# Mutating a nanobody against a TonB-dependent receptor from Tamlana

Target, possibly a single domain of the receptor: MKHFLIALSFVFTGTLFAQNSNTISGELFDAELENTPLAFAEVLIKETGEKTLTNAEGSFKLNATQNTDYTLVFSFAGYDNKEVSIKTASKGNKTLKVMLHAKTISFEDLAMALAKAENKTTTPNN

Starting nanobody, numbered sequentially along the chain: DVQLVESGGGLVQPGGSLRLSCAASESISGIIALAWYRQGPGEQRELVAVIFSGGRTYYADSVKGRFTISRDNAKNMVYLLMSNLRPEDTAVYYCNRGANAPWGQGTQVTVSS

The two are predicted to dock like this:
Amino acid sequence: MKHFLIALSFVFTGTLFAQNSNTISGELFDAELENTPLAFAEVLIKETGEKTLTNAEGSFKLNATQNTDYTLVFSFAGYDNKEVSIKTASKGNKTLKVMLHAKTISFEDLAMALAKAENKTTTPNN
Amino acid sequence: DVQLVESGGGLVQPGGSLRLSCAASESISGIIALAWYRQGPGEQRELVAVIFSGGRTYYADSVKGRFTISRDNAKNMVYLLMSNLRPEDTAVYYCNRGANAPWGQGTQVTVSS
Repeated sequence: MKHFLIALSFVFTGTLFAQNSNTISGELFDAELENTPLAFAEVLIKETGEKTLTNAEGSFKLNATQNTDYTLVFSFAGYDNKEVSIKTASKGNKTLKVMLHAKTISFEDLAMALAKAENKTTTPNN
Repeated sequence: DVQLVESGGGLVQPGGSLRLSCAASESISGIIALAWYRQGPGEQRELVAVIFSGGRTYYADSVKGRFTISRDNAKNMVYLLMSNLRPEDTAVYYCNRGANAPWGQGTQVTVSS
């Protein structure tokens, strides 16, 4: 009876550790403007191609597999792209705080970029 | 396609102020950059001000310190507050998300002594 209960407990515990679900979550901010969230920025998992957008508070969530290496690519127009390498845990919540730097761009260069920007979509062609 | 409708133009004396409004047909929360342009008589349309969804703003040198662009994502509005207006600011003003997107009819601003 106790050995069977120990075996069931071990199998149940092992099943919990074999659970692969995880959530990558975090917040995206402007690196120079204090407490300024970047809304509707693209967050891409390079390895899977899964994408999401940050919400109005700059928050995002992505579905992931535990104990897995991911490269997140953060993109926002007028900002330098940023790659963040993470390894998802077997336990706990991964909450990231990511800062993007606005590009140093002249007004003339910005005017030219906007003149060329026909498609302002969530999947930019670079 | 998001339709953008400009309003709030008018006749104003030099040194006066005016606030232009731009109403969007859909949510602007997902639009990364919104801008005001202007076109004077016989001139090419020129960029005046840009606002990014993160709140960063950029201005042409000719209007810096006098004009303020803002956006209200909850109301789907973009604004241009114009202060210390000069005759050279006379133009049709347009709001758009890029030069290749469809243009609205604009709103006329006339600064006359």

All structures and effects described here come from a structure prediction model, not from measurement, and may not reflect real binding.

## Round 1: S29V+G98A

The starting design, our first parent, had no reliable placement on the target, so neither S29 in CDR1 nor G98 in CDR3 had assignable contacts. So, S29V+G98A versus the parent: they were predicted to bind about the same. The extra nonpolar bulk left the pose unsettled.

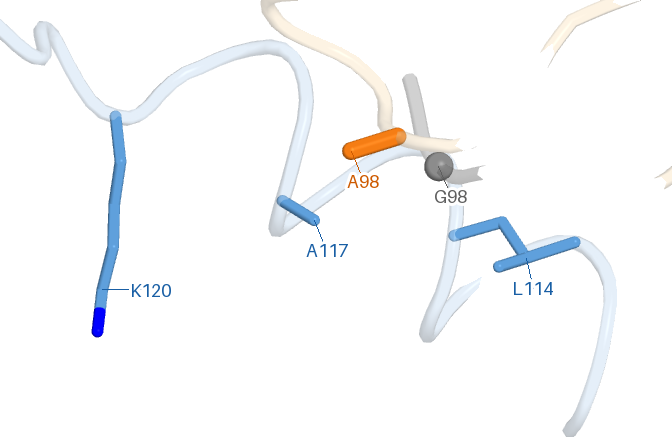
G98A near target L114, A117 and K120, with the old side chain gray, the new one orange and target residues blue. Dashes in these pictures mark polar contacts in a single prediction; a bond that most other predictions lack is treated as absent in the text.

## Round 2: S53P+R56Y

Both mutations fell in CDR2, where neither old residue had known partners. My read on the prediction: probably a loss in affinity. Proline restricts the backbone and tyrosine removes a positive charge, but no dependable pose showed whether either mattered.

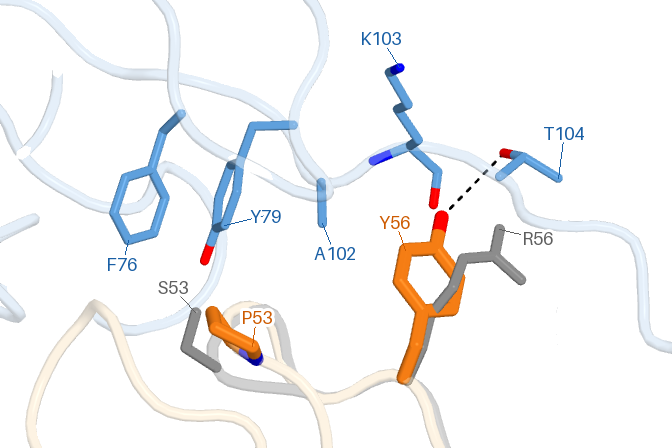
S53P+R56Y near target F76, Y79 and A102, with the old binder laid onto the new pose.

## Round 3: I32L+Y59L

Leucine replaced I32 in CDR1 and Y59 in CDR2, both without defined contacts. Relative to the parent, the variant was expected to bind about the same. Its placement stayed uncertain.

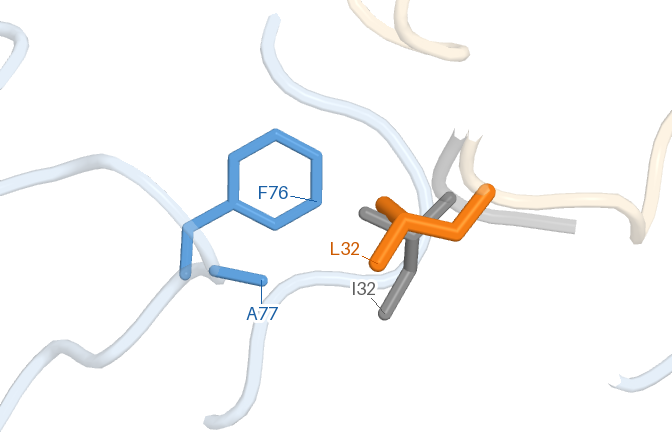
I32L near target F76 and A77.

## Round 4: G30R+F52L

Neither G30 in CDR1 nor F52 in CDR2 had an established partner. On the target, G30R+F52L was a probable wash in the model. Contacts did emerge: R30 lay against target F40 and hydrogen-bonded to T122, while L52 grazed target A77 and Y79. They brought no clear gain, so the parent stayed.

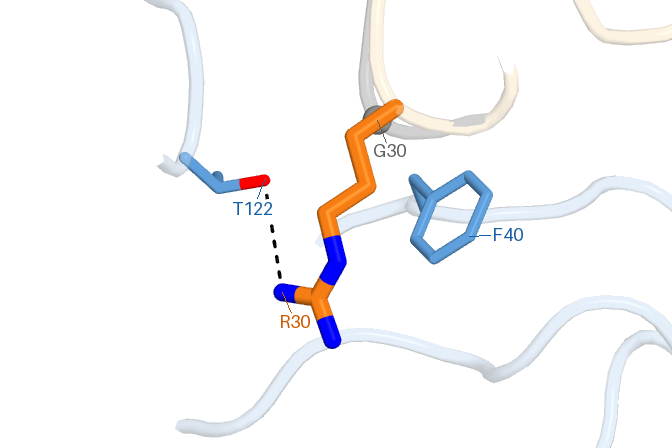
G30R near target F40 and T122.

## Round 5: S29T+G30D

These mutations added a branch and a negative charge at two CDR1 positions with unresolved contacts. There was reason to expect neither stronger nor weaker binding. Unlike the previous variant, this one had no credible pose.

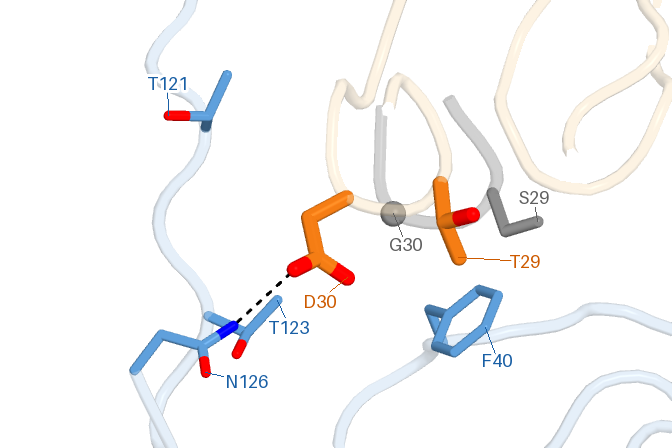
S29T+G30D near target F40, T121 and T123.

## Round 6: S53R+Y59F

In CDR2, still unplaced, S53 became a long cation and Y59 lost its hydroxyl. Set against the parent, the variant came out about level in predicted binding. Neither new residue found a definite partner.

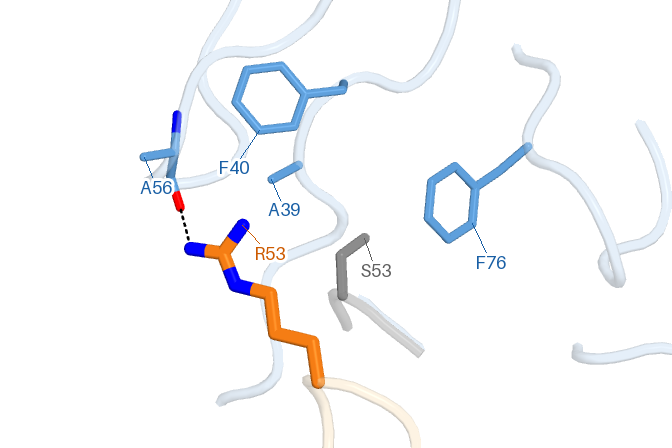
S53R near target A39, F40 and F76.

## Round 7: S53F+Y58L

This pair added a ring at one CDR2 position and removed one at another, neither with known contacts. My read from the model: affinity probably fell. The pose remained too uncertain to explain why.

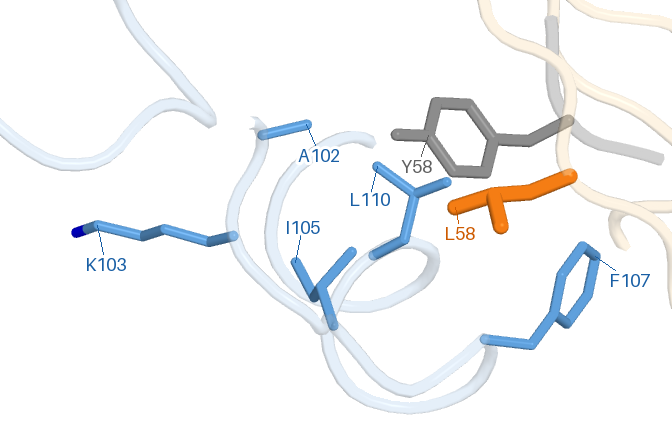
Y58L near target I105, F107 and L110.

## Round 8: F52Q+A99L

F52 in CDR2 turned polar and A99 in CDR3 grew larger; neither had a trustworthy position on the target. Relative to the parent, the variant was predicted to bind worse. No reliable contacts accounted for the loss.

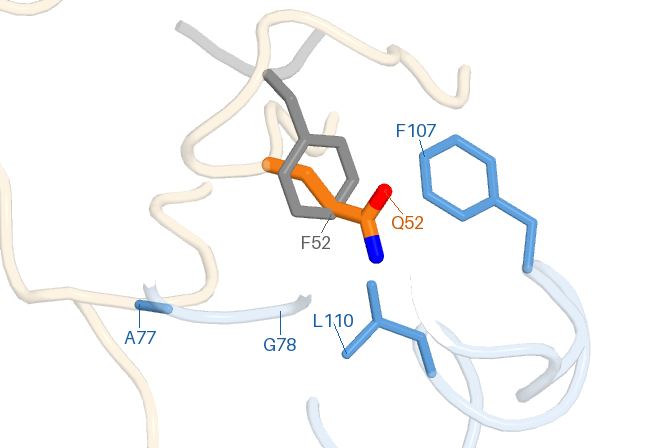
F52Q near target A77, F107 and L110.

## Round 9: A33N+S53I

An amide replaced A33 in CDR1 and a branched hydrophobe replaced S53, again with no prior contacts to compare. The modelled effect on the target was a probable wash. The nanobody still did not settle.

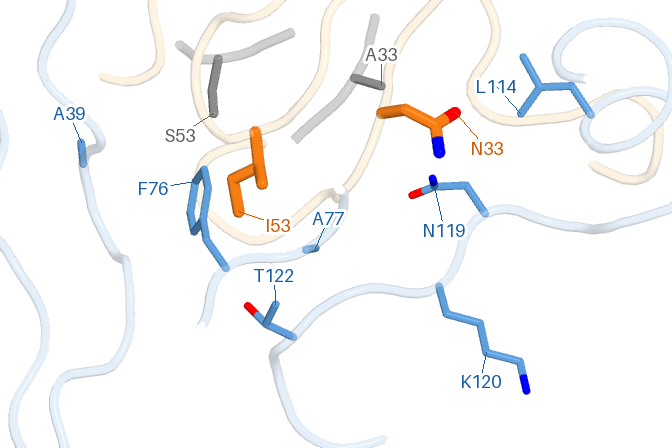
A33N+S53I near target F76, A77 and L114.

## Round 10: S29I+N100Y

S29 in CDR1 and N100 in CDR3, both without assigned partners, gave way to larger, greasier residues. There was little reason to expect a change in binding. The added surface produced no convincing pose.

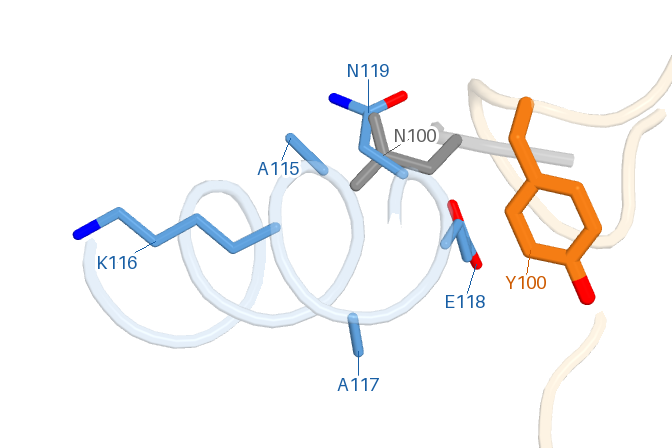
N100Y near target K116, A117 and E118.

## Round 11: Y59M+N100K

Flexible side chains replaced Y59 and N100, whose contacts were undetermined. Variant versus parent: predicted binding was much the same. The placement remained ambiguous, and the starting design was still the parent.

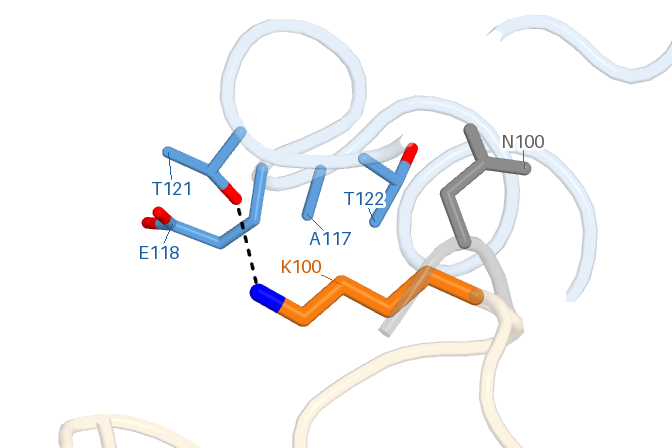
N100K near target A117, E118 and T121, with the old binder laid onto the new pose.

## Round 12: G30R+S53I

This round combined two mutations previously tried with other partners, at positions lacking defined contacts in the parent. My read on the prediction: probably a gain in affinity, and the variant became the parent.

R30 rested against target F40 and P124, and its backbone hydrogen-bonded to that of target T122. I53 met target F76. Arginine's long stem and isoleucine's branches both suit ring surfaces. Since neither had helped in its earlier pairing, the two anchors may have been needed together.

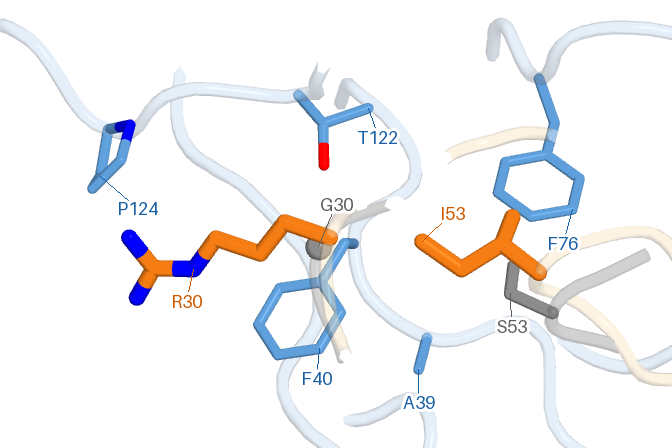
G30R+S53I near target F40, F76, T122 and P124.

## Round 13: R30G+I53G

Glycine replaced both R30, which touched target F40, T122 and P124, and I53, which touched target F76. Relative to the parent, the variant was expected to bind worse, and it was dropped. The pose became unreliable again, suggesting that one or both side chains had held it.

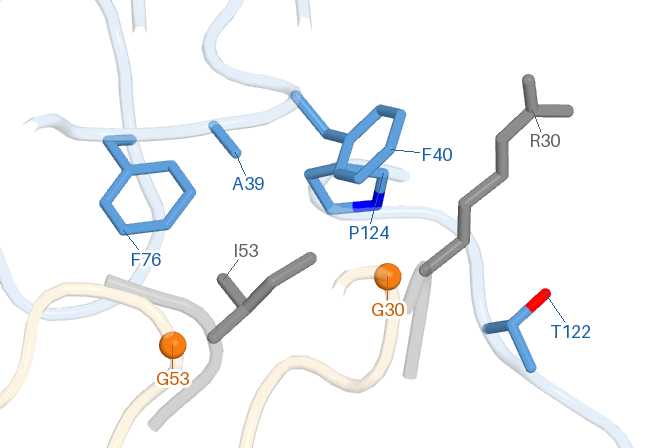
R30G+I53G near target F40, F76 and P124.

## Round 14: A33N+F52H

In the parent, A33 only brushed target L114, and F52 leaned on target L110. On the target, A33N+F52H was predicted to be a large improvement, and it became the parent.

N33 made fuller contact with target L114. H52 lay instead against target F76 and Y79 and hydrogen-bonded to the backbone of A77. The binder's N100 also gained a hydrogen bond to the target's A117 backbone. Histidine offers both a flat ring and polar nitrogens, a plausible match for aromatics beside exposed backbone. Still, neither mutation was tested alone.

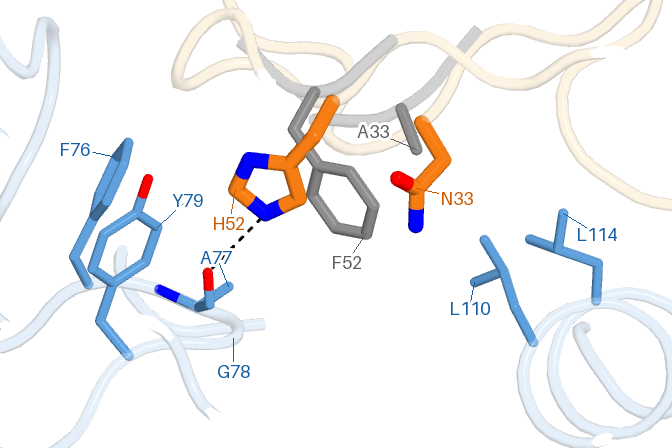
A33N+F52H near target F76, A77, Y79 and L114.

## Round 15: I31M+A101S

I31 in CDR1 had no persistent target contact, and A101 in CDR3 just reached target N119. There was reason to expect stronger binding from this pair, and it was carried forward.

M31 lightly touched target K120 and T121, while the new serine hydrogen-bonded to K120. The binder's I32 gained a backbone-to-backbone hydrogen bond with that lysine, and its R97 traded a hydrogen bond to the lysine's backbone for packing against the residue. I suspect a better fit around target K120, though either mutation could be responsible.

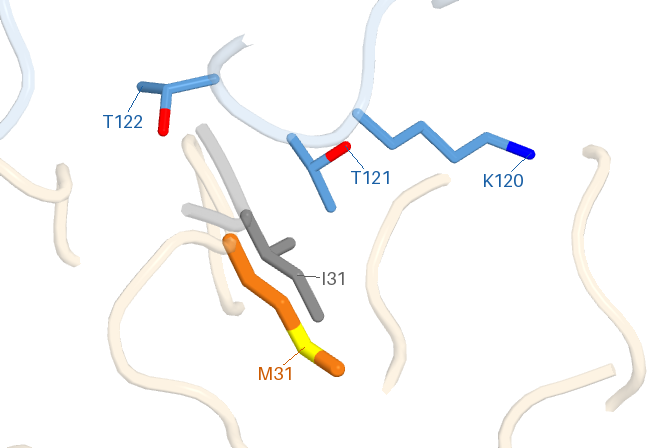
I31M near target K120, T121 and T122.

## Round 16: H52F+N100M

H52 contacted target F76, Y79 and the A77 backbone; N100 hydrogen-bonded to target K120 and the A117 backbone. So, H52F+N100M versus the parent: the variant was predicted to bind far more weakly, and was set aside.

F52 returned to target L110. M100 lay along target K116, A117 and E118, with a backbone bond to A117 but none to K120. The binder's R97 and S101 shifted from target K120 to N119, and its N33 lost target L114. Neither new side chain is a good hydrogen-bonding partner, which probably loosened the network.

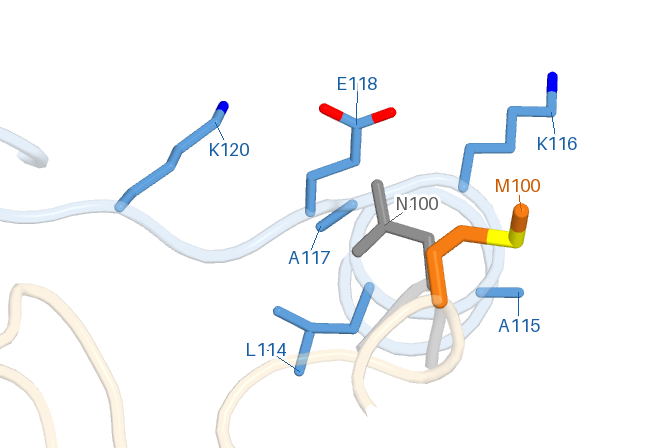
N100M near target K116, A117, E118 and K120.

## Round 17: H52I+G98E

H52 again started from its site at target F76, A77 and Y79, while G98 skimmed target L114. My read from the model: probably a large loss in affinity, so the parent stood.

I52 managed only a glancing contact with target Y79. E98 pressed against target L114, A117 and E118 and hydrogen-bonded to the N119 backbone, but the binder's I32, R97 and S101 each lost an interaction with target K120. A bulky acid beside target E118 may have displaced that segment, on top of the loss of histidine's contacts.

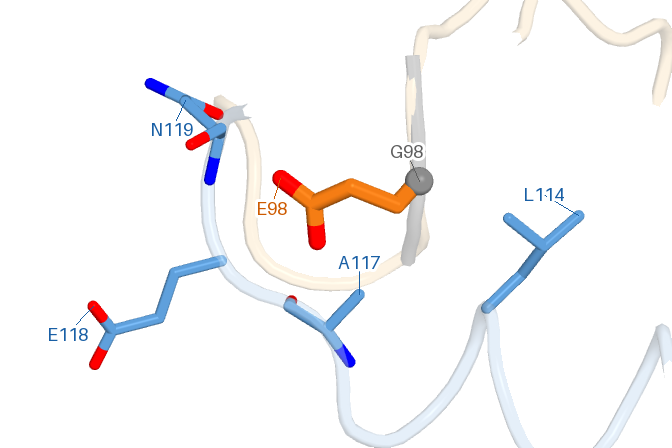
G98E near target L114, A117, E118 and N119.

## The final design

The best design came from round 15 and carried G30R+I31M+A33N+F52H+S53I+A101S. It was predicted to bind far better than the start, with moderate confidence in the interface.

Final sequence: DVQLVESGGGLVQPGGSLRLSCAASESISRMINLAWYRQGPGEQRELVAVIHIGGRTYYADSVKGRFTISRDNAKNMVYLLMSNLRPEDTAVYYCNRGANSPWGQGTQVTVSS

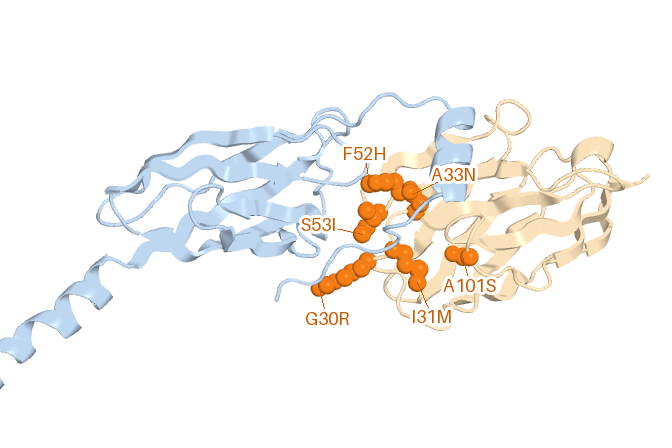
The final complex, with the target pale blue, the binder pale orange and side chains that differ from the start as orange spheres.

## What the target wants

The predictions favor covering the target's aromatic patch of F40, F76 and Y79. That meant a long-stemmed arginine at binder position 30, a branched hydrophobe at 53, and at 52 a ring that can also hydrogen-bond to backbone, as histidine did.

Along target A117 to T122, they favor hydrogen bonding, especially around K120. The binder's R30 and I32 paired with the target's backbone, N100 and S101 supplied small polar side chains, and R97 lay against the lysine.

The target's helical face of F107, L110, A111 and L114 took mostly nonpolar partners: framework L47 and A60, and CDR2's V50 and Y58. The binder's N33 and A99 also met L114. Its R56 formed salt bridges with the target's acidic D30 and E32, so the model favors keeping a cation there.

The predictions argue against stripping binder positions 30 and 53 to glycine, making 52 purely hydrophobic, or disturbing the contacts to target K120 with an acid at 98 or a nonpolar residue at 100. Variants lacking the binder's R56, Y58 or A99 also fared worse. Every round changed two residues, so each of these single-position preferences remains an inference.